# Side-chain preferences of a nanobody against a bacterial transcriptional regulator

The site on this bacterial transcriptional regulator posed a mixed chemical problem. Its helical and strand surfaces set hydrophobic side chains next to glutamates, so a binder had to cover nonpolar patches while accommodating carboxylates, which are costly to remove from water. All structures and binding effects described here were computed, not measured.

Target sequence: MDAVLIAKERTSLSEDAFYEIVVWQVPSPVPGSGHRFKYRLALVVRGECVLRYDNERGKGDHRHIGEREEPFAFTTLEALLTAFERDMERMLA

Starting nanobody (VHH) sequence: QVQLVESGGGLVQAGGSLRLSCAASGIIFTLSYMAWYRQDPGKQRALVARIGLSSFANYDDSVKGRFTISRDNAKNTVHLQMNSLKPEDTAVYYCNAIDIETWEEYWGQGTQVTVSS

Modelled complex:
């Protein structure tokens, strides 16, 4: 079976900021992740992606906060989205 | 069956306040993004405020500082506190829910808010 897009959303937060959520459900576990959700969550401020959660490119579940990149322990979509929301709150505070 | 039931709309003078409430049933509320939209005649519904799974909220620029969205996960309700109301806030306001597991979208029936000069 092909990948199924289950979420694609772009939400403007201000004149200079927006976030995007893209989630796919895939037929085989994503390389490096061990689960079947392929995702990219991004906060863009003034044209720069300042926060990203993704598991594309075979590196497993991870996040980019500014210039830092670190592993992220995936459990559920809820936990993923909640973590992204918390980081967005911190970045925009 | 999913139901979203709005309340708290009505007629208010400019500068006044209203509190909209939306009671949700038939969904897993803690797994739903909640929002308020408005609709003007002949236009598409426009986002007023959205709240994430806990406390992250975003607002249309025209209502920032005046409106506050909040959710009560224990009561399965979302609220919109509307302060410093202006005549241009007059519209039908709709409760919206998006289930994050299925990305299915649900709408309430709407509640009229009318702000007089």
């Amino acid at each position: 079976m092909d990948a199924v897009l289950i979420a694609k959303e772009r939400t403007s937060l201000s004149e200079d900021a927006f976030y995007e959520i893209v989630v796919w459900q895939v037929p085989s576990p994503v390389p490096g992740s061990g689960h079947r959700f392929k995702y990219r969550l991004a906060l863009v401020v003034r044209g720069e992606c300042v926060l990203r959660y993704d598991n594309e490119r075979g590196k497993g579940d991870h996040r980019h906060i500014g210039e830092r990149e670190e592993p992220f322990a995936f459990t559920t979509l809820e936990a993923l989205l909640t973590a992204f929301e918390r980081d967005m709150e911190r970045m925009l505070a | 069956q999913v139901q979203l039931v709005e309340s708290g709309g009505g007629l208010v003078q400019a500068g006044g306040s209203l509190r909209l409430s939306c009671a949700a049933s038939g969904i897993i509320f803690t797994l739903s993004y909640m929002a308020w939209y408005r609709q003007d005649p002949g236009k598409q519904r426009a986002l007023v405020a959205r709240i994430g799974l806990s406390s992250f909220a975003n607002y249309d620029d025209s209502v920032k500082g005046r409106f506050t969205i909040s959710r009560d996960n224990a009561k399965n309700t979302v609220h919109l506190q509307m302060n410093s109301l202006k005549p241009e806030d007059t519209a039908v306001y709709y409760c919206n829910a998006i289930d994050i597991e299925t990305w299915e979208e649900y709408w309430g029936q709407g509640t009229q808010v009318t702000v007089s000069s």

Residues were numbered sequentially along each chain, without an antibody numbering scheme. In the starting model, binder Leu31, Leu53 and Ile100 gathered around target Glu78, and binder Phe56 lay between the target's strands and its helical surface. Binder Arg50 formed a salt bridge with target Glu9. Each round applied a mutation to the working design, meaning the best design up to that point.

## The CDR2 and CDR3 loops

In round 1, p.Asn58Tyr in CDR2 was predicted to be strongly deleterious. Asn58 had rested against target Leu13, whereas the mutant could not be placed reliably on the target. The larger ring may have been hard to accommodate in this loop, but no new contacts were available to confirm that.

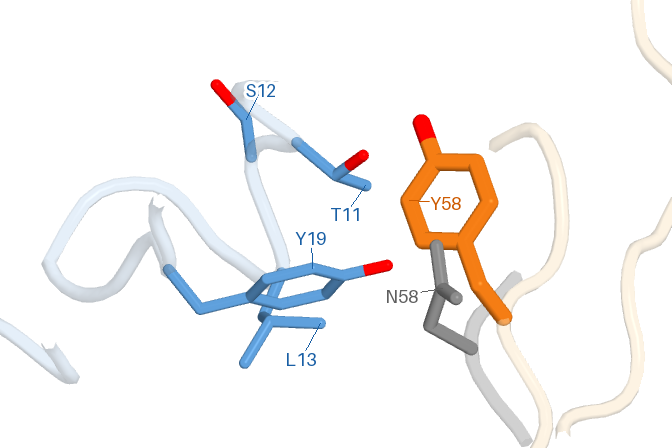
The p.Asn58Tyr site, with the old side chain in gray, the new one in orange, and target Thr11, Ser12, Leu13 and Tyr19 in blue. These views use one predicted model apiece and draw its polar contacts as dashes; the text counts only contacts that most of the models share.

Round 2 introduced p.Ile100Gln in CDR3, and predicted binding was much weaker. Ile100 had packed against target Glu78 and Leu81, and the glutamine variant gave no dependable complex. A polar amide was probably a poor substitute for branched hydrocarbon beside the target leucine.

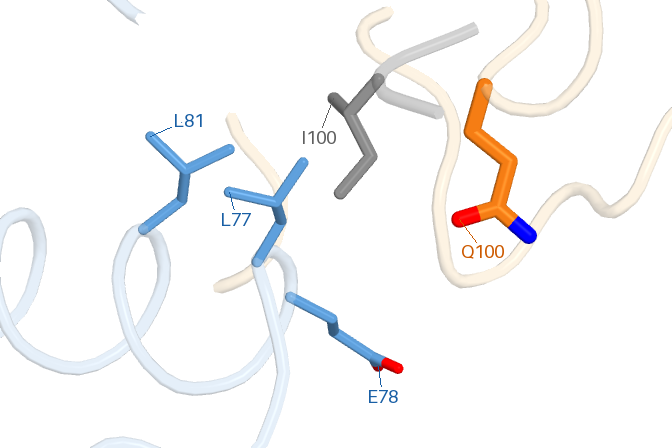
The p.Ile100Gln variant superimposed on the earlier pose, with target Leu77, Glu78 and Leu81.

The round 3 mutation, p.Gly52Trp in CDR2, was far inferior by the score. Gly52 had only grazed target Glu85, and with tryptophan the binding geometry became uncertain. The rigid indole may have exceeded the available space. The starting sequence remained the working design.

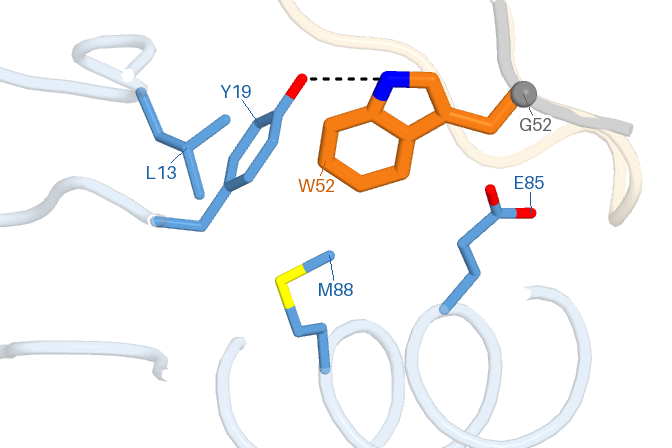
Close-up of p.Gly52Trp with target Leu13, Tyr19, Glu85 and Met88.

In round 4, p.Gly52Leu was predicted to be strongly beneficial and was carried forward. Leu52 packed against target Glu85, and binder Leu53 and Ser54 gained packing on the same residue. Meanwhile, binder Phe56 lost contact with target Tyr19 and Glu85, and binder Trp103 with target Ile6. Leucine plausibly filled a gap that glycine left open and tryptophan overfilled. Although glutamate is charged at its tip, its methylene groups offer a suitable surface for an aliphatic partner.

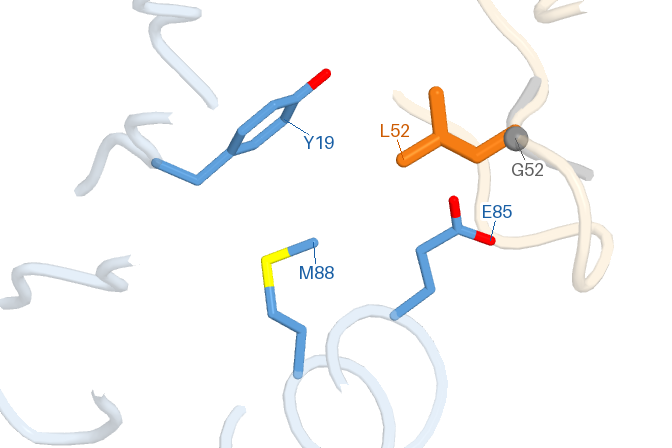
Close-up of p.Gly52Leu with target Tyr19, Glu85 and Met88.

## CDR1 and the adjoining CDR3 positions

Round 5 added p.Tyr33Ile in CDR1 to the Leu52 design, and predicted binding was weaker. In the working design, Tyr33 lay against target Ile21 and Glu85 and hydrogen-bonded to the glutamate. Ile33 contacted target Leu81 instead. CDR2 gained some contacts, but binder Leu53 and Ser54 lost their packing on Glu85, and Ser54 its side-chain hydrogen bond. The new nonpolar contacts apparently did not repay the loss of tyrosine's reach and hydroxyl.

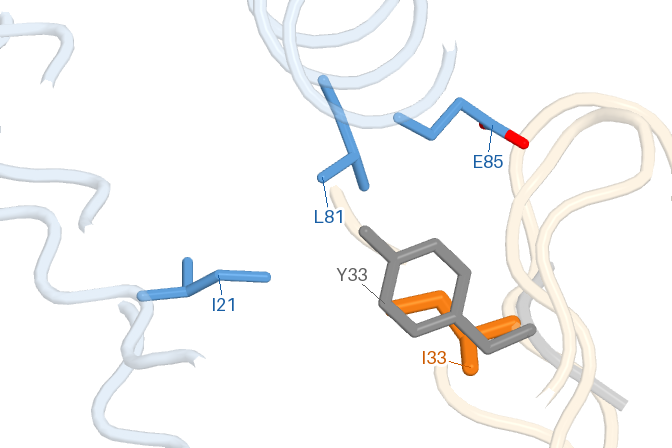
The p.Tyr33Ile site with target Ile21, Leu81 and Glu85.

In round 6, p.Glu101Val in CDR3 was far inferior by the score. Both side chains merely brushed target Ile6, so direct contacts did not explain the result. The effect may have been indirect, since binder Leu53, Ile100 and Trp103 lost packing against target Glu85, Leu77 and Ile21, respectively.

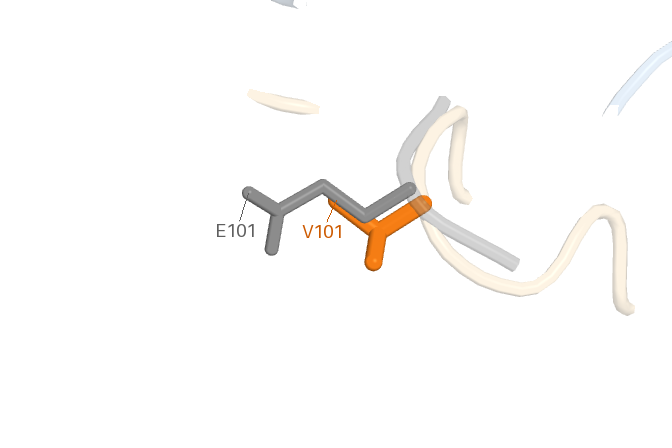
Close-up of p.Glu101Val, with no target residue near enough to be drawn.

With p.Tyr33Asn in round 7, predicted binding was much weaker. The short amide scarcely reached target Glu9 and Glu85, replacing neither the ring's packing nor its hydrogen bond. Binder Trp103 regained target Ile6, but the peripheral losses of round 6 recurred. Polarity without length thus seemed insufficient at this position.

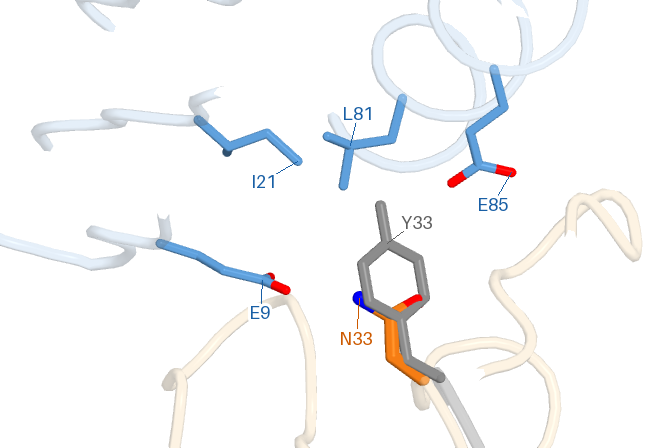
The p.Tyr33Asn site with target Glu9, Ile21, Leu81 and Glu85.

Round 8 tested p.Ile98Met in CDR3, which was predicted to be deleterious. Neither residue made a persistent contact with the target, leaving the result unexplained at the interface. The β-branched isoleucine may have supported the loop better than flexible methionine.

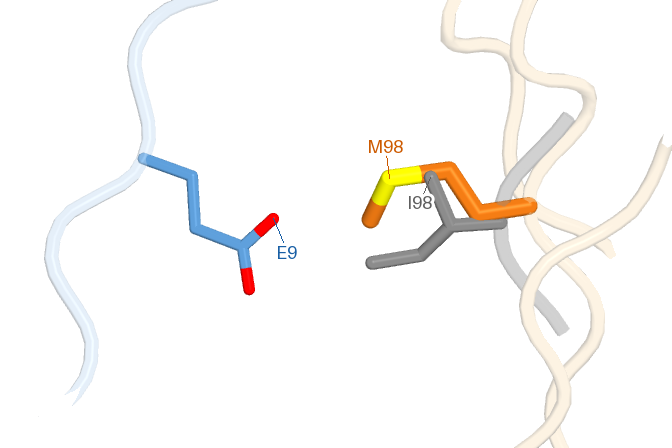
Close-up of p.Ile98Met with target Glu9.

## Side chains facing target Glu85

In round 9, p.Ser54Tyr in CDR2 was predicted to be strongly deleterious. Ser54 had packed against target Glu85 and held it through both backbone and side-chain hydrogen bonds. No trustworthy arrangement emerged for the mutant. Tyrosine carries its hydroxyl much farther from the backbone and probably could not reproduce this compact fit.

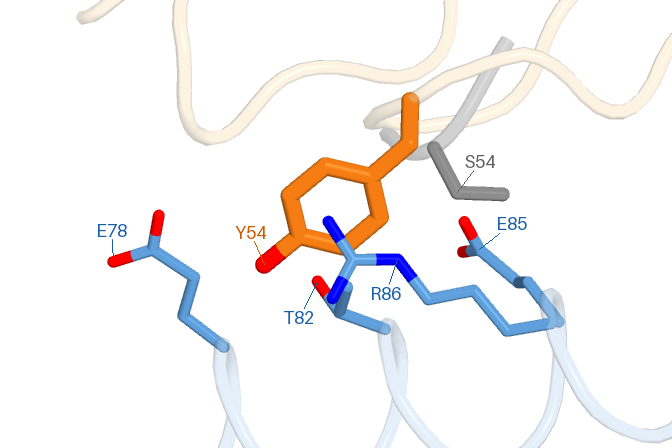
The p.Ser54Tyr variant overlaid on the earlier pose, with target Glu78, Thr82, Glu85 and Arg86.

The round 10 mutation, p.Ser54Asn, was inferior by the score. Asn54 kept the backbone hydrogen bond to target Glu85 but lost the side-chain bond and the packing. An amide can donate to a carboxylate, so the difficulty was more likely one of geometry.

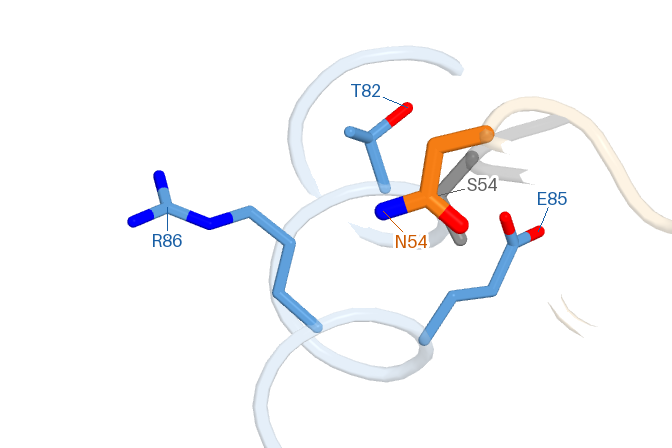
Close-up of p.Ser54Asn with target Thr82, Glu85 and Arg86.

Round 11 introduced p.Tyr33Lys, and predicted binding was far weaker. Tyrosine's contacts with target Ile21 and Glu85 gave way to a poorly defined complex. Lysine could in principle pair with a nearby glutamate, but a flexible cation appeared unable to replace a flat ring bearing a hydroxyl.

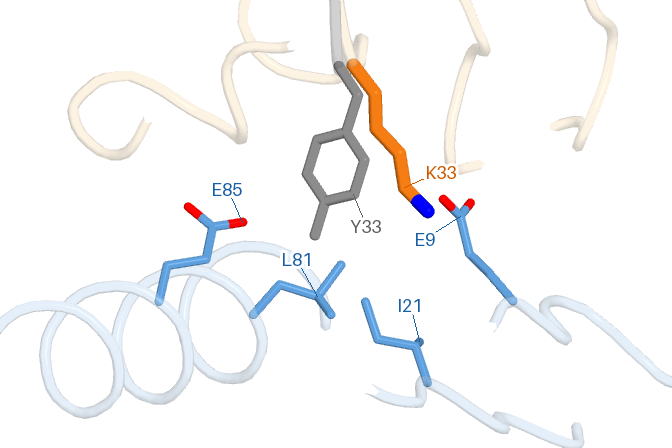
The p.Tyr33Lys variant superimposed on the earlier pose, with target Glu9, Ile21, Leu81 and Glu85.

In round 12, p.Ser54Val was predicted to be deleterious. Valine preserved the packing and backbone hydrogen bond to target Glu85 but had no hydroxyl to offer. Binder Tyr33 also lost its bond to Glu85, and binder Leu53 its packing on target Glu78 and Glu85. Gains by binder Ser55 and Phe56 did not compensate. Together with the asparagine result, this suggested that serine's side-chain hydrogen bond mattered beyond packing alone.

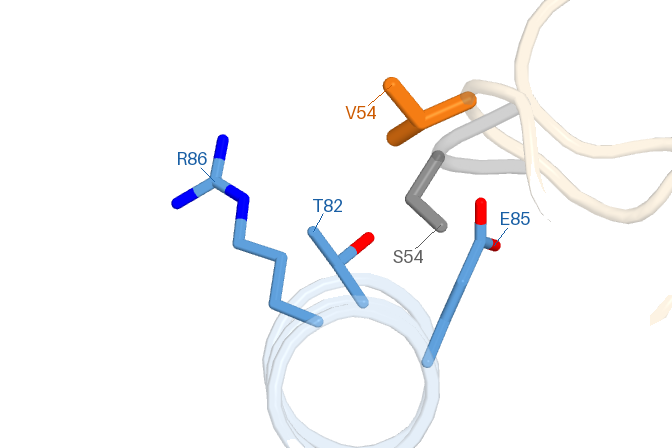
Close-up of p.Ser54Val with target Thr82, Glu85 and Arg86.

## The target's strands and neighboring leucines

In round 13, p.Trp103Leu in CDR3 was far inferior by the score. Trp103 had spanned target Ala7, Glu9 and Ile21, whereas Leu103 reached only target Ile6. Binder Ile100 lost target Leu77, although binder Leu52 and Leu53 gained target Tyr19 and Leu81, respectively. The strand surface seemed to require the breadth of an indole as well as its hydrophobicity.

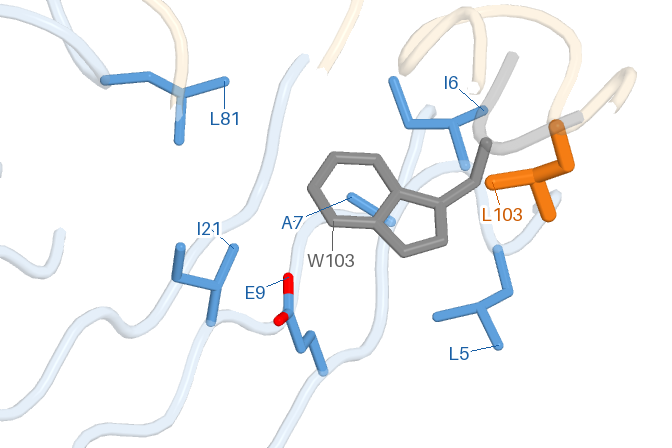
The p.Trp103Leu site with target Leu5, Ile6, Ala7, Glu9, Ile21 and Leu81.

Round 14 tested p.Ile100Asp, which was predicted to be strongly deleterious. Ile100 sat against target Leu77 and Leu81 in the working design, and the aspartate variant had no reliable placement. As with glutamine, a polar group probably suited these leucines poorly, and nearby target Glu78 may have added charge repulsion.

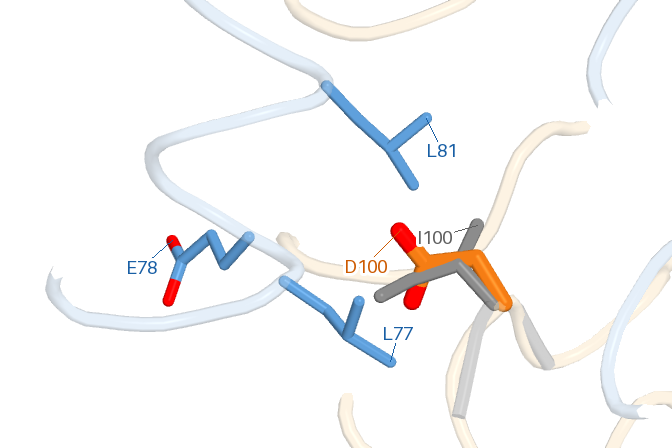
The p.Ile100Asp variant overlaid on the earlier pose, with target Leu77, Glu78 and Leu81.

Round 15 repeated p.Asn58Tyr, now alongside Leu52, and predicted binding was stronger. Where asparagine had contacted only target Leu13, tyrosine lay across target Thr11, Leu13 and Tyr19 and hydrogen-bonded to Tyr19. This wider coverage apparently outweighed the loss of packing between binder Tyr33 and target Ile21, and between binder Trp103 and target Glu9. The background differed from that of round 1 only at position 52, so the benefit depended on Leu52, perhaps because it settled CDR2 against the target. The working design now carried p.Gly52Leu + p.Asn58Tyr.

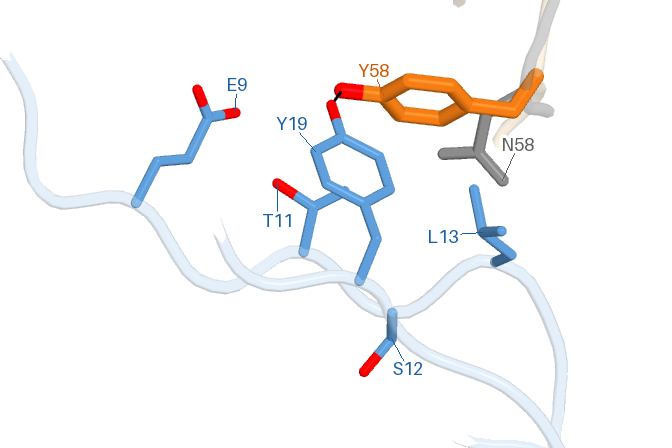
Close-up of p.Asn58Tyr with target Glu9, Thr11, Ser12, Leu13 and Tyr19.

## CDR1 and CDR2 along the helical surface

In round 16, p.Tyr33Asn was applied to this double mutant and was predicted to be strongly deleterious. Tyr33 no longer packed on target Ile21, but it still lay against target Glu85 and hydrogen-bonded to it. The asparagine variant yielded no credible complex, which suggested that tyrosine's value went beyond the Ile21 contact.

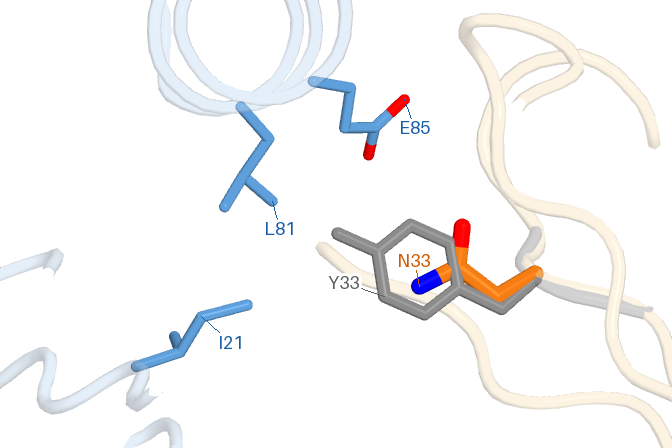
The p.Tyr33Asn variant superimposed on the earlier pose, with target Ile21, Leu81 and Glu85.

The round 17 mutation, p.Leu53Phe in CDR2, made predicted binding much weaker. Leu53 had packed against target Glu78 and Glu85, with a backbone hydrogen bond to the latter. The mutant's position on the target was unresolved. Both side chains are nonpolar, so the ring's size and shape were the likelier cause.

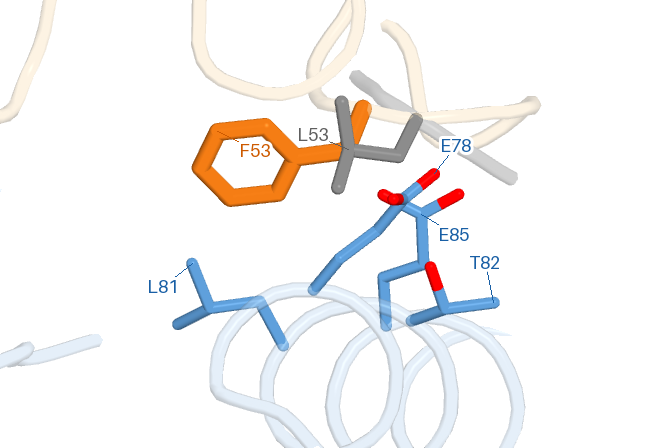
The p.Leu53Phe site with target Glu78, Leu81, Thr82 and Glu85.

In round 18, p.Thr30Arg in CDR1 was predicted to be neutral and was not retained. Threonine had made only glancing contact with target Glu78, whereas arginine formed a salt bridge with it. Such a pair at the rim of an interface may gain no more than it costs in desolvation and side-chain ordering.

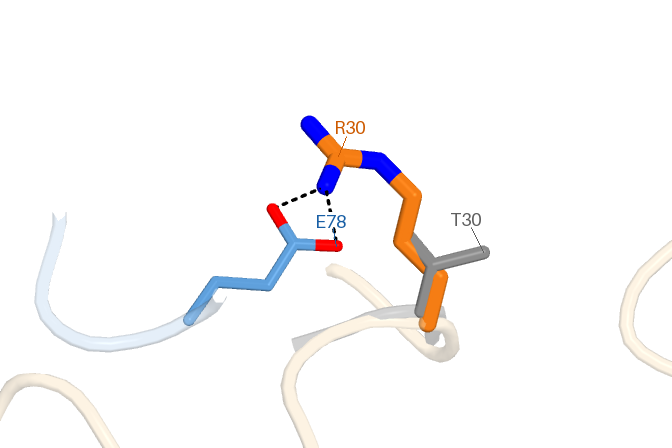
Close-up of p.Thr30Arg with target Glu78.

Round 19 introduced p.Ser54Lys, which was inferior by the score. Lys54 kept the backbone hydrogen bond to target Glu85, but its side chain lay against target Thr82 and formed no salt bridge. Binder Ser55 gained a hydrogen bond to target Glu89, while binder Tyr33 lost packing on Glu85. Lysine was probably too long to engage the carboxylate as serine had.

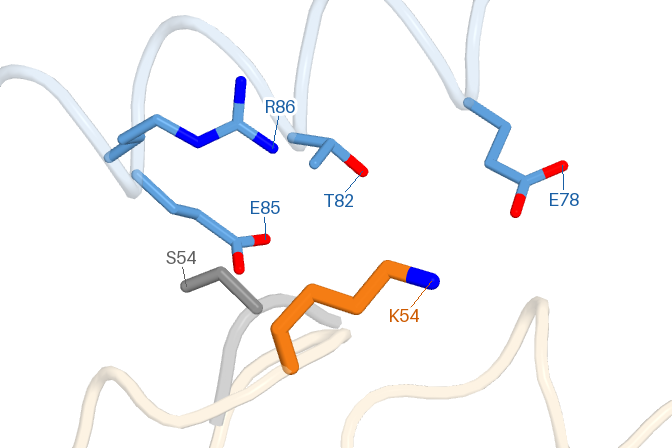
The p.Ser54Lys site with target Glu78, Thr82, Glu85 and Arg86.

## The interface as a whole

The best design overall carried p.Gly52Leu + p.Asn58Tyr. It was far superior to the starting design by the score, and its interface was modelled with confidence.

Final sequence: QVQLVESGGGLVQAGGSLRLSCAASGIIFTLSYMAWYRQDPGKQRALVARILLSSFAYYDDSVKGRFTISRDNAKNTVHLQMNSLKPEDTAVYYCNAIDIETWEEYWGQGTQVTVSS

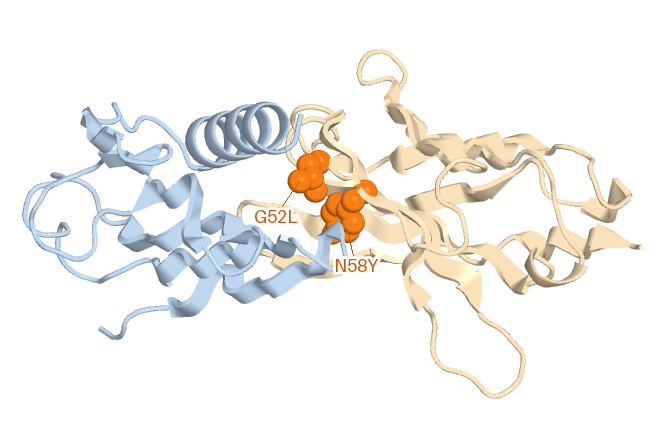
The whole final complex, with the target in pale blue, the binder in pale orange, and the side chains changed by p.Gly52Leu + p.Asn58Tyr as orange spheres.

The predictions favored a binder that enclosed target Glu85 with closely fitted, uncharged side chains. Leucines at binder positions 52 and 53 supplied packing, while Tyr33 and Ser54 supplied hydroxyls at long and short reach. The target's strands were best matched by broad aromatics, namely binder Trp103 over target Ala7 and Ile21 and, once Leu52 was present, binder Tyr58 over target Thr11, Leu13 and Tyr19. Binder position 100 favored a hydrophobic side chain against target Leu77 and Leu81. Binder Leu31, Phe56 and Lys64 also contacted the target, but they were never varied.

The predictions disfavored bulky rings at binder positions 52 to 54, polar groups at 100, a smaller side chain at 103, and every tested replacement of Tyr33 or Ser54. They also favored keeping binder Ile98 and Glu101, despite little direct contact. Although the site was acidic, added positive charge at binder positions 30, 33 or 54 brought no predicted gain, so shape and well-placed hydroxyls appeared to be better guides than opposite charge.